# Side-chain swaps in a minibinder against an HD-GYP domain-containing protein

Target, an HD-GYP domain-containing protein from unclassified Elusimicrobiota: MIDAKDSYTGDHAGRARQKARRLAEELRMPAQMIRYVEYAALLHDIGKIGIDGGILSKPGKLTTEEYDEIKKHPAIGYQILSPIHFLGPVAQMVLYHQEWFNGMGYPEGLKGEEIPLGARIVATIDAWDAMRSDRPYRKALGTDIAESELTKGAGRQFDPQVVQAFLKLETAGWPPLDK

Starting binder, 77 residues: MSILEELDKDWNEYVDEELKKVTEENYQKKIGKAEKGLEYHKKVLKKAKGVSREIILKIFIKNMSKELEKLKKKFSQ

Structure prediction before any mutation:
């Protein structure tokens, strides 16, 4: 069971899209790229279809082999998306959404601006949503703690420019989408 | 418009623009790639049946099928 909840049509998808659009706008991306970032936010986890559900739902510590399996989901997502040429830029963002700004991420260890900006945006939104959601092993973190974790991660896991823009929007309130 | 409806719209517009670039010299290659992509996604869907991500895979297959039919129709195949 990769995801039993409606991840594509519910409030979660709408909130992720809102953040993706507004964050990409704040970072002054061209309109077409903003649309791609919205799609990447929607699709970043699609590769989990290829991961054993027992591993994804395991409440305890994962073995090295289990971690290596989960690390395949960006590449699997890329495999699913790359035959869809319309989604080529999205497939790239999905492939690299687990890269860390300091080069300690995966699958290629890209550093800094080698990572597509859309992937850096998705990484920040994904981490925020994870921190702000209940998990099998942990209750949702409060806003202050989640903001502190993004700030601590700036320059390491996250792009500092993306974190700065994110926190600005979180403080001011995220403008609603027009629909 | 939901993000999925926007995906359908953007995809159709993209395909219509790409069809303008299809020529006698390249259409068989483009049909072949579209057929391989569609078959791959049908296999992925079989593995994903009954999970939430099934919805997005069905949308992918729907739009890839439409693209393939538009390609074939353009050259009367």
């Amino acid at each position: 069971m990769i995801d039993a909840k409606d991840s594509y049509t519910g409030d979660h998808a709408g909130r992720a899209r809102q953040k993706a659009r507004r964050l990409a706008e704040e970072l002054r991306m061209p309109a077409q790229m903003i649309r791609y970032v919205e799609y990447a936010a929607l699709l970043h986890d699609i590769g989990k279809i290829g991961i054993d559900g027992g591993i994804l739902s395991k409440p305890g510590k994962l073995t090295t082999e289990e971690y290596d399996e989960i690390k395949k989901h960006p590449a699997i997502g890329y495999q699913i998306l790359s035959p869809i040429h319309f989604l080529g830029p999205v497939a790239q963002m999905v492939l690299y959404h687990q890269e860390w700004f300091n080069g300690m991420g995966y699958p290629e260890g890209l550093k800094g601006e080698e990572i597509p900006l859309g992937a850096r945006i998705v990484a920040t939104i994904d981490a925020w949503d994870a921190m702000r959601s209940d998990r099998p092993y942990r209750k949702a973190l409060g806003t202050d703690i989640a903001e502190s974790e993004l700030t601590k991660g700036a320059g390491r896991q996250f792009d500092p420019q993306v974190v700065q823009a994110f926190l600005k929007l979180e403080t001011a309130g995220w403008p609603p989408l027009d629909k | 418009m939901s993000i999925l409806e926007e995906l359908d719209k953007d995809w159709n517009e993209y395909v219509d623009e790409e069809l303008k670039k299809v020529t006698e010299e390249n259409y068989q290659k483009k049909i072949g790639k579209a057929e391989k992509g569609l078959e791959y996604h049908k296999k992925v869907l079989k593995k994903a049946k009954g999970v939430s991500r099934e919805i997005i895979l069905k949308i992918f297959i729907k739009n890839m099928s439409k693209e393939l039919e538009k390609l074939k129709k353009k050259f009367s195949q």

The site combined a charged patch on the target's helices (R17, R35 and E38, beside Y39) with a largely hydrophobic surface, including helical L42, L43, I46, I49, I80 and L81 and the loop from P83 to L87. The starting binder's first helix ran from the charged patch to the loop, its second lay against I80, and its third covered the region around I46 and I49. All structures and binding effects described here came from computational prediction, not from experiment.

## 1. D10->I

In the binder's first helix, D10 formed a salt bridge with target R35, hydrogen-bonded to Y39 and touched F86. The D10->I variant's affinity was estimated to be lower than that of the running best, here the starting design. Isoleucine reached the same residues but made only nonpolar contact, and binder E6 and L7 lost backbone hydrogen bonds with target Y39. A carboxylate probably suited the arginine and tyrosine better, and D10 was retained.

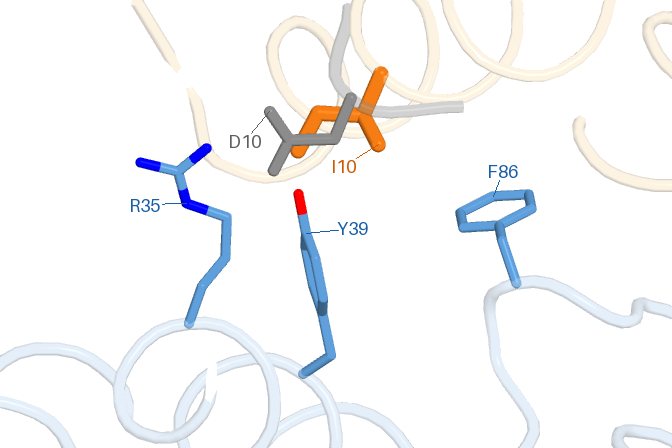
D10->I beside target R35, Y39 and F86, with the old side chain in gray, the new one in orange and target residues in blue. Each close-up shows one of several predicted models, with close polar atoms joined by dashes; some don't hold up in repeat predictions, and the text doesn't count them.

## 2. H41->Y

Binder H41, in the second helix, hydrogen-bonded to the backbone of target I80 and rested against I80, P83 and I84. The binder carrying H41->Y was predicted to outperform the running best. Tyrosine preserved all these interactions, while binder L7, I56 and M64 gained contacts with target L87, I46 and P83, respectively, and Y14 and F60 left H85 and L43. The larger, less polar ring may have covered this hydrophobic patch better. The swap was carried forward.

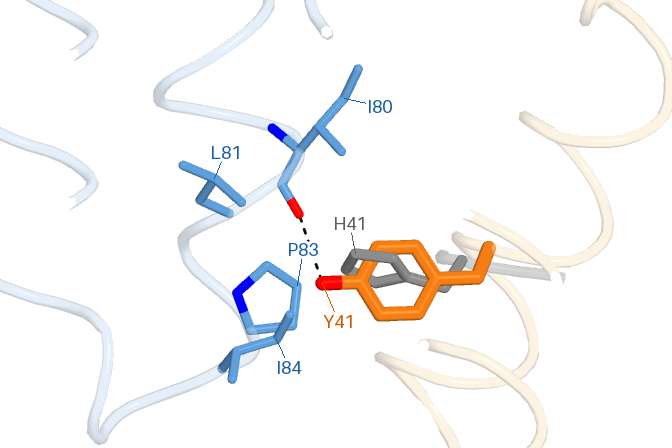
H41->Y with target I80, L81, P83 and I84.

## 3. S2->D/Y41->I

Near the binder's N-terminus, S2 only grazed target R17, whereas Y41 lay against I80, P83 and I84 and bonded to the I80 backbone. The prediction for S2->D/Y41->I was, in short, likely no change in binding. D2 remained marginal, and I41 touched only I80, without the hydrogen bond. That bond therefore seemed dispensable with a hydrophobic residue here, although compensation by D2 could not be excluded. Neither swap was kept.

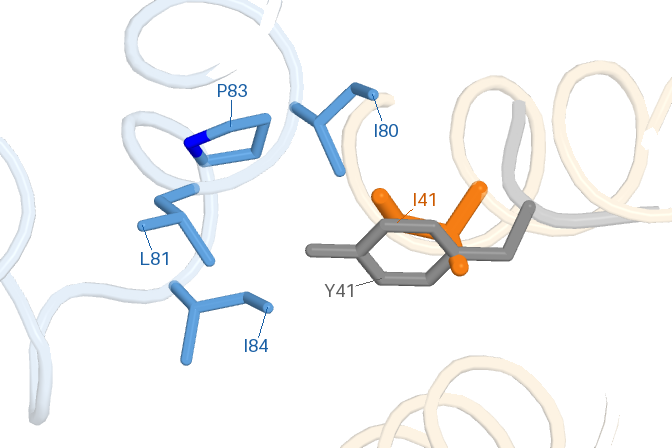
Y41->I with target I80, L81, P83 and I84.

## 4. L4->F/S52->E

Binder L4, in the first helix, lightly brushed target Y8, T9 and L42. S52, in the third, touched target Y8 and hydrogen-bonded to the D6 backbone. For L4->F/S52->E, binding was expected to be stronger than the running best's. The binder shifted, placing F4 against target L42, E52 against I46 and I49, I55 against L43 and I56 against I49, while its E6 lost the salt bridge to target R35. Better coverage of the hydrophobic surface, partly by glutamate's methylene groups, may have outweighed that loss. Both swaps were carried forward.

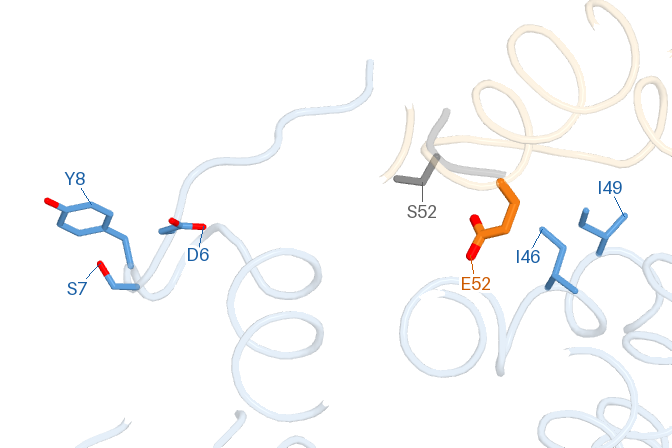
S52->E with target D6, S7, Y8, I46 and I49.

## 5. D10->Y/Y14->A

Binder D10 held its polar links to target R35 and Y39, and Y14, a turn further along the helix, lay against H85 and F86. D10->Y/Y14->A rendered the binder less potent in the prediction. Y10 hydrogen-bonded to target Q32 and Y36 and touched R35, Y36, Y39 and F86, but the salt bridge was gone. A14 reached only F86. The result echoed mutant 1 in suggesting a need for negative charge at position 10, though the alanine's share was unresolved. The pair was discarded.

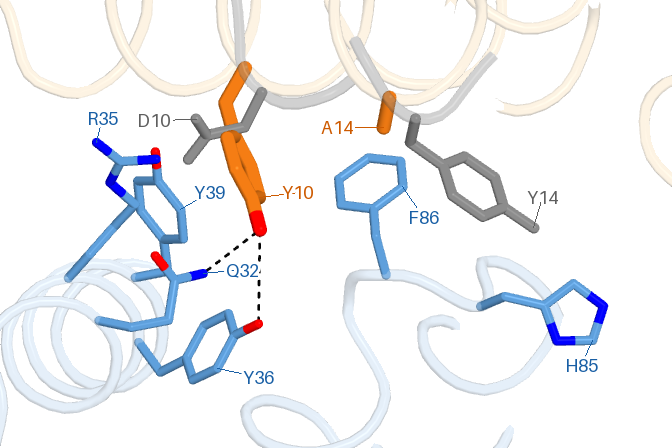
D10->Y/Y14->A with target Q32, R35, Y36, Y39, H85 and F86.

## 6. F4->N

Binder F4 rested against target L42. Taken alone, the F4->N variant was predicted to bind about as tightly as the running best. Asparagine made no consistent contact with the target, so the ring apparently contributed little. This pointed indirectly to E52 and the accompanying shift as the likelier source of the gain in mutant 4. F4 stayed in place.

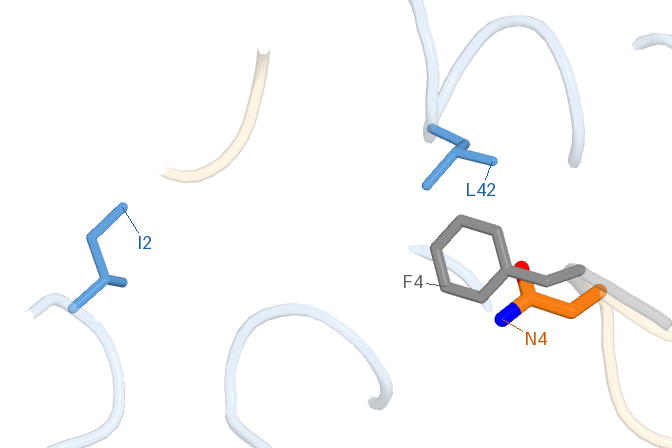
F4->N with target I2 and L42.

## 7. R53->D

Binder R53, in the third helix, had no persistent target contact in the running best. The R53->D variant's affinity was estimated to be lower than the running best's. Aspartate touched target I49, but the binder moved, pulling A48 off I49 and E52 off both I46 and I49. A new backbone hydrogen bond from binder K49 to target I51 and the restored salt bridge between binder E6 and target R35 did not compensate. Reversing the charge next to E52 may have disturbed its seating. R53 was retained.

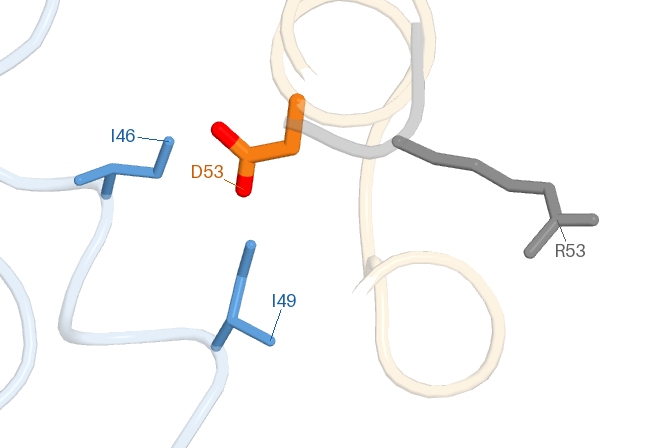
R53->D with target I46 and I49.

## 8. A48->F/E52->W

A48, in the loop before the binder's third helix, touched target I49, and E52 lay across I46 and I49. The binder carrying A48->F/E52->W was predicted to underperform the running best by a wide margin. F48 still met I49, but W52 lay against target Y8 instead. Binder I55, I56 and F60 lost contact with target L43, I49 and L87, respectively. One or both rings were probably too bulky to let the helix lie close, and the pair was dropped.

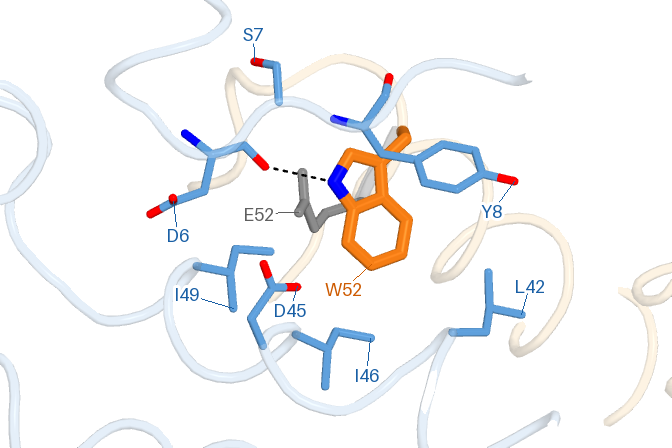
E52->W with target D6, S7, Y8, L42, D45, I46 and I49.

## 9. Y14->I/F60->Y

Binder Y14 touched target H85 and F86, while F60, in the third helix, sat among L81, I84 and L87. The short prediction for Y14->I/F60->Y was much worse binding. The binder could not be placed reliably on the target, leaving no new contacts to interpret. A hydroxyl in the nonpolar surroundings of position 60 was a plausible cause, but the branched isoleucine at 14 could also have contributed. Neither swap was kept.

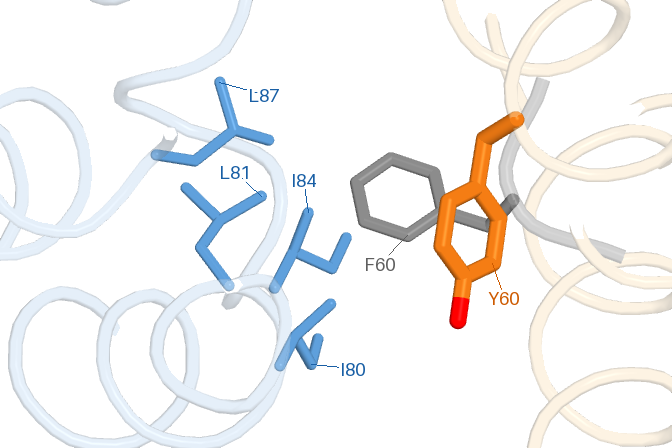
F60->Y with target I80, L81, I84 and L87.

## 10. A48->N/I55->T

Binder A48 met target I49, and I55, in the third helix, lay against L42, L43 and I46. For A48->N/I55->T, binding was expected to be weaker than the running best's. N48 kept the I49 contact, but T55 had no stable partner and binder E52 came away from target I46 and I49. Threonine was probably too short and polar for this aliphatic surface, although the asparagine was not tested separately. The running best was unchanged.

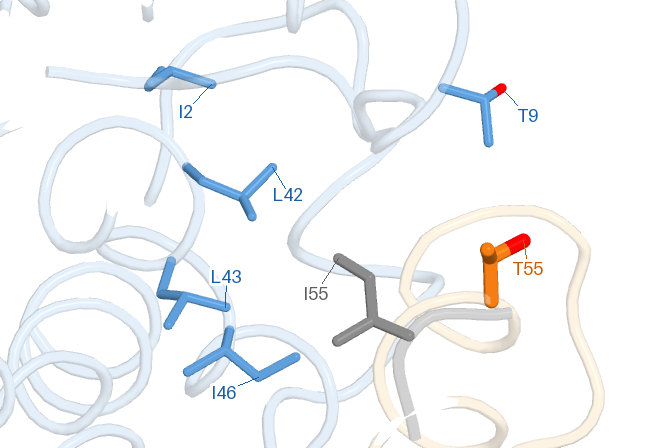
I55->T with target I2, T9, L42, L43 and I46.

## 11. I3->T/Y41->H

At the start of the binder's first helix, I3 nestled among target R17, E38, Y39 and L42. Y41 touched target I80 and I84 and bonded to the I80 backbone. I3->T/Y41->H rendered the binder less potent, as modelled. T3 reached only R17 and L42, while H41 kept the hydrogen bond and touched I80, P83 and I84. Histidine had already compared poorly with tyrosine in mutant 2, so the cost of the smaller residue at position 3 remained uncertain. Both swaps were discarded.

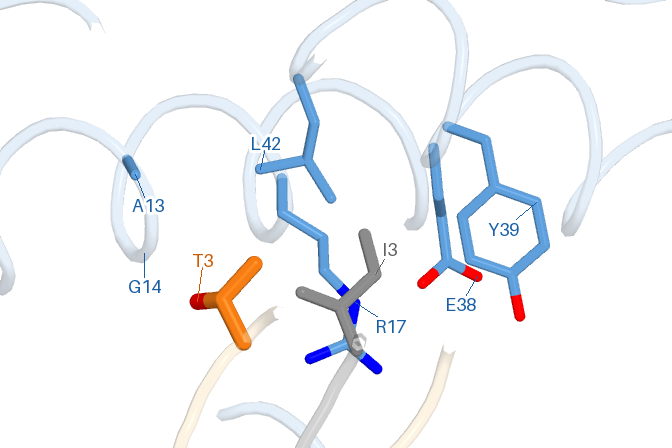
I3->T with target A13, G14, R17, E38, Y39 and L42.

## 12. S2->Y/Y14->L

Binder S2 made only glancing contact with target R17, and Y14 lay against H85 and F86. The S2->Y/Y14->L variant was predicted to bind far less tightly than the running best. Y2 found no steady partner, and L14 touched only F86. The binder also shifted, and its I3 lost target R17, E38 and Y39. Loosening of this end of the first helix may explain the decline, though either swap could have caused it. Neither was carried forward.

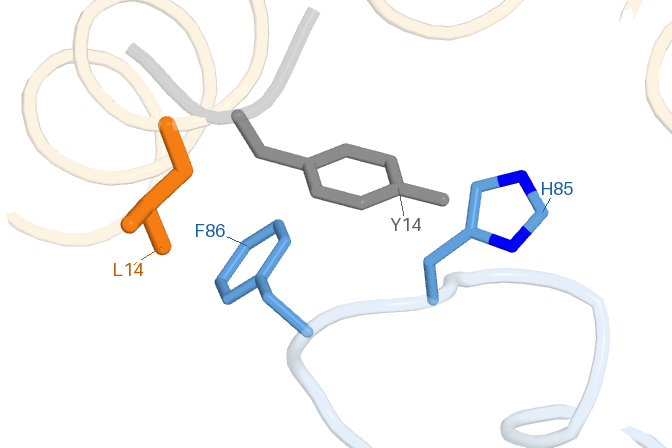
Y14->L with target H85 and F86.

## 13. F4->L/I55->V

Binder F4 and I55 both touched target L42, with I55 also reaching L43 and I46. The F4->L/I55->V variant's affinity was estimated to be lower than that of the running best. Both new side chains contacted target Y8 instead. Because position 4 had tolerated asparagine, the shortening at 55 was the likelier cause. Valine resembles threonine in size, so this and mutant 10 suggested that reach mattered there as well as hydrophobicity. F4 and I55 were retained.

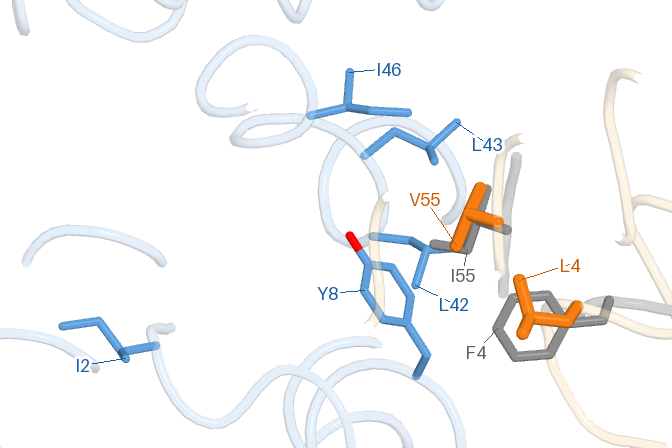
F4->L/I55->V with target I2, Y8, L42, L43 and I46.

## 14. V44->Y

Binder V44, in the second helix, sat against target I49 and I80. The binder carrying V44->Y was predicted to underperform the running best. Tyrosine touched the same isoleucines, but neighbouring binder Y40 lost its contact with target I80. The ring probably crowded a space that valine already filled, and the swap was dropped.

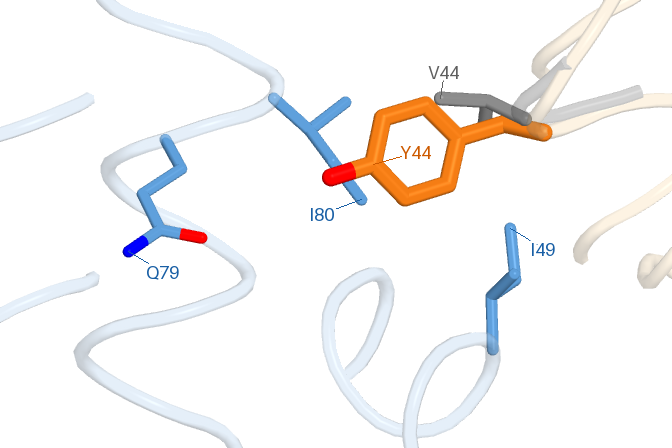
V44->Y with target I49, Q79 and I80.

## 15. F4->I/Y41->K

Binder F4 touched target L42, and Y41 covered I80 and I84 while bonding to the I80 backbone. For F4->I/Y41->K, the prediction was, briefly, much worse binding. I4 scarcely reached L42, and K41 kept the hydrogen bond and I80 contact but lost I84. The binder shifted, with its E52 leaving target I46 and I49. Given the tolerance of position 4, a charge on the hydrophobic patch facing position 41 was the more plausible cause. The pair was discarded.

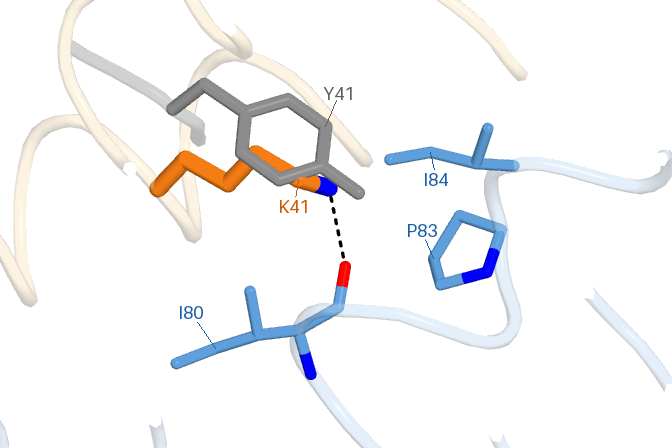
Y41->K with target I80, P83 and I84.

## 16. W11->Y/Y14->A

In the binder's first helix, W11 lay against target I84 and F86, and Y14 against H85 and F86. For W11->Y/Y14->A, binding was expected to be stronger than the running best's. Y11 preserved the tryptophan's contacts, and A14 touched only F86. Binder E6 regained its salt bridge to target R35, and Y40 and Y41 reached target Q79 and P83, respectively, although binder I56 left target I49. Less bulk against the loop may have let the binder settle more closely, but neither swap could be credited alone. Both were carried forward.

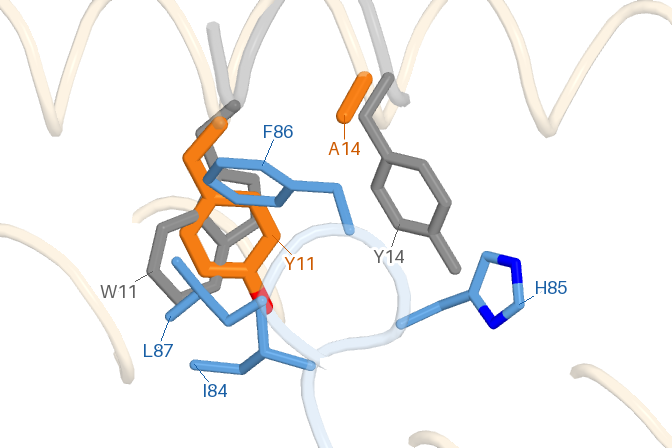
W11->Y/Y14->A with target I84, H85, F86 and L87.

## 17. Y11->E/E18->I

Binder Y11 rested against target I84 and F86, while E18 lay at the fringe of the interface near H85. Y11->E/E18->I rendered the binder far less potent in the prediction. No trustworthy bound arrangement emerged, so contacts could not explain the result. Replacing an aromatic ring with a charge against hydrophobic residues seemed more likely to be responsible than the peripheral swap. Neither was kept.

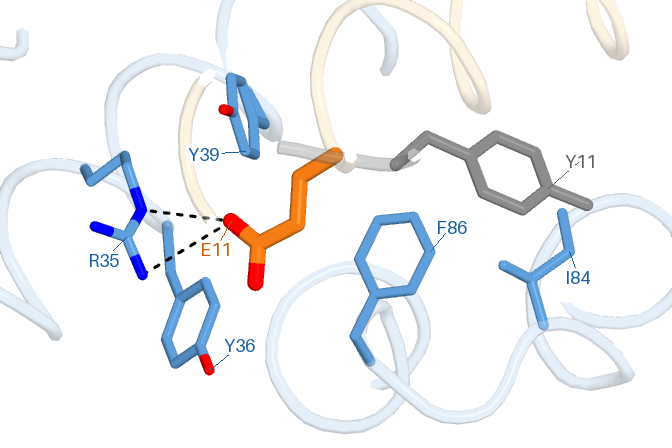
Y11->E with target R35, Y36, Y39, I84 and F86.

## Overall best design

The best design was mutant 16, which carried L4->F/W11->Y/Y14->A/H41->Y/S52->E relative to the start. It was predicted to bind far better than the starting binder, and its interface was modelled with confidence.

Final sequence: MSIFEELDKDYNEAVDEELKKVTEENYQKKIGKAEKGLEYYKKVLKKAKGVEREIILKIFIKNMSKELEKLKKKFSQ

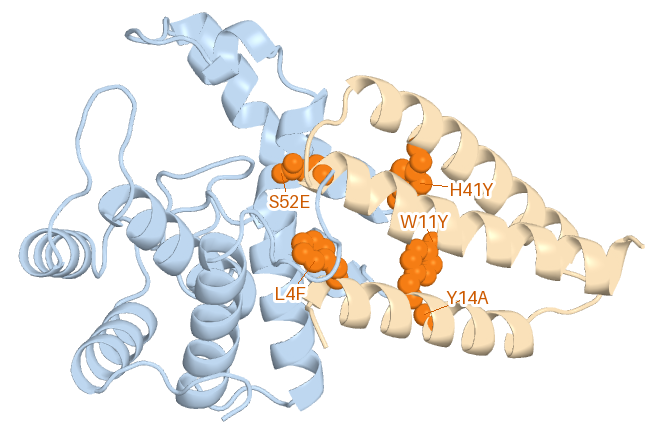
The whole final complex, with the target in pale blue, the binder in pale orange and side chains that differ from the start as orange spheres.

## What the target wants from a binder

At the target's charged patch, the predictions favored an acidic residue at binder position 10, paired with R35 and Y39. Binder E6 bridged target R17 and R35, with I3 tucked alongside. Against the target's I80 to L87 stretch, they favored tyrosine over histidine at binder position 41, tyrosine at 11 together with alanine at 14, and phenylalanine at 60. Along target L43, I46 and I49, the preferred binder residues were isoleucine at 55 and glutamate at 52, with compact V44 and A48 and a retained R53. Position 4 appeared permissive.

The predictions argued against removing the charge at binder position 10, enlarging 44 to tyrosine or making 53 acidic. Less certainly, because these swaps came in pairs, they disfavored charge at 11 or 41, a hydroxyl at 60, shorter side chains at 55 and large rings at 48 and 52.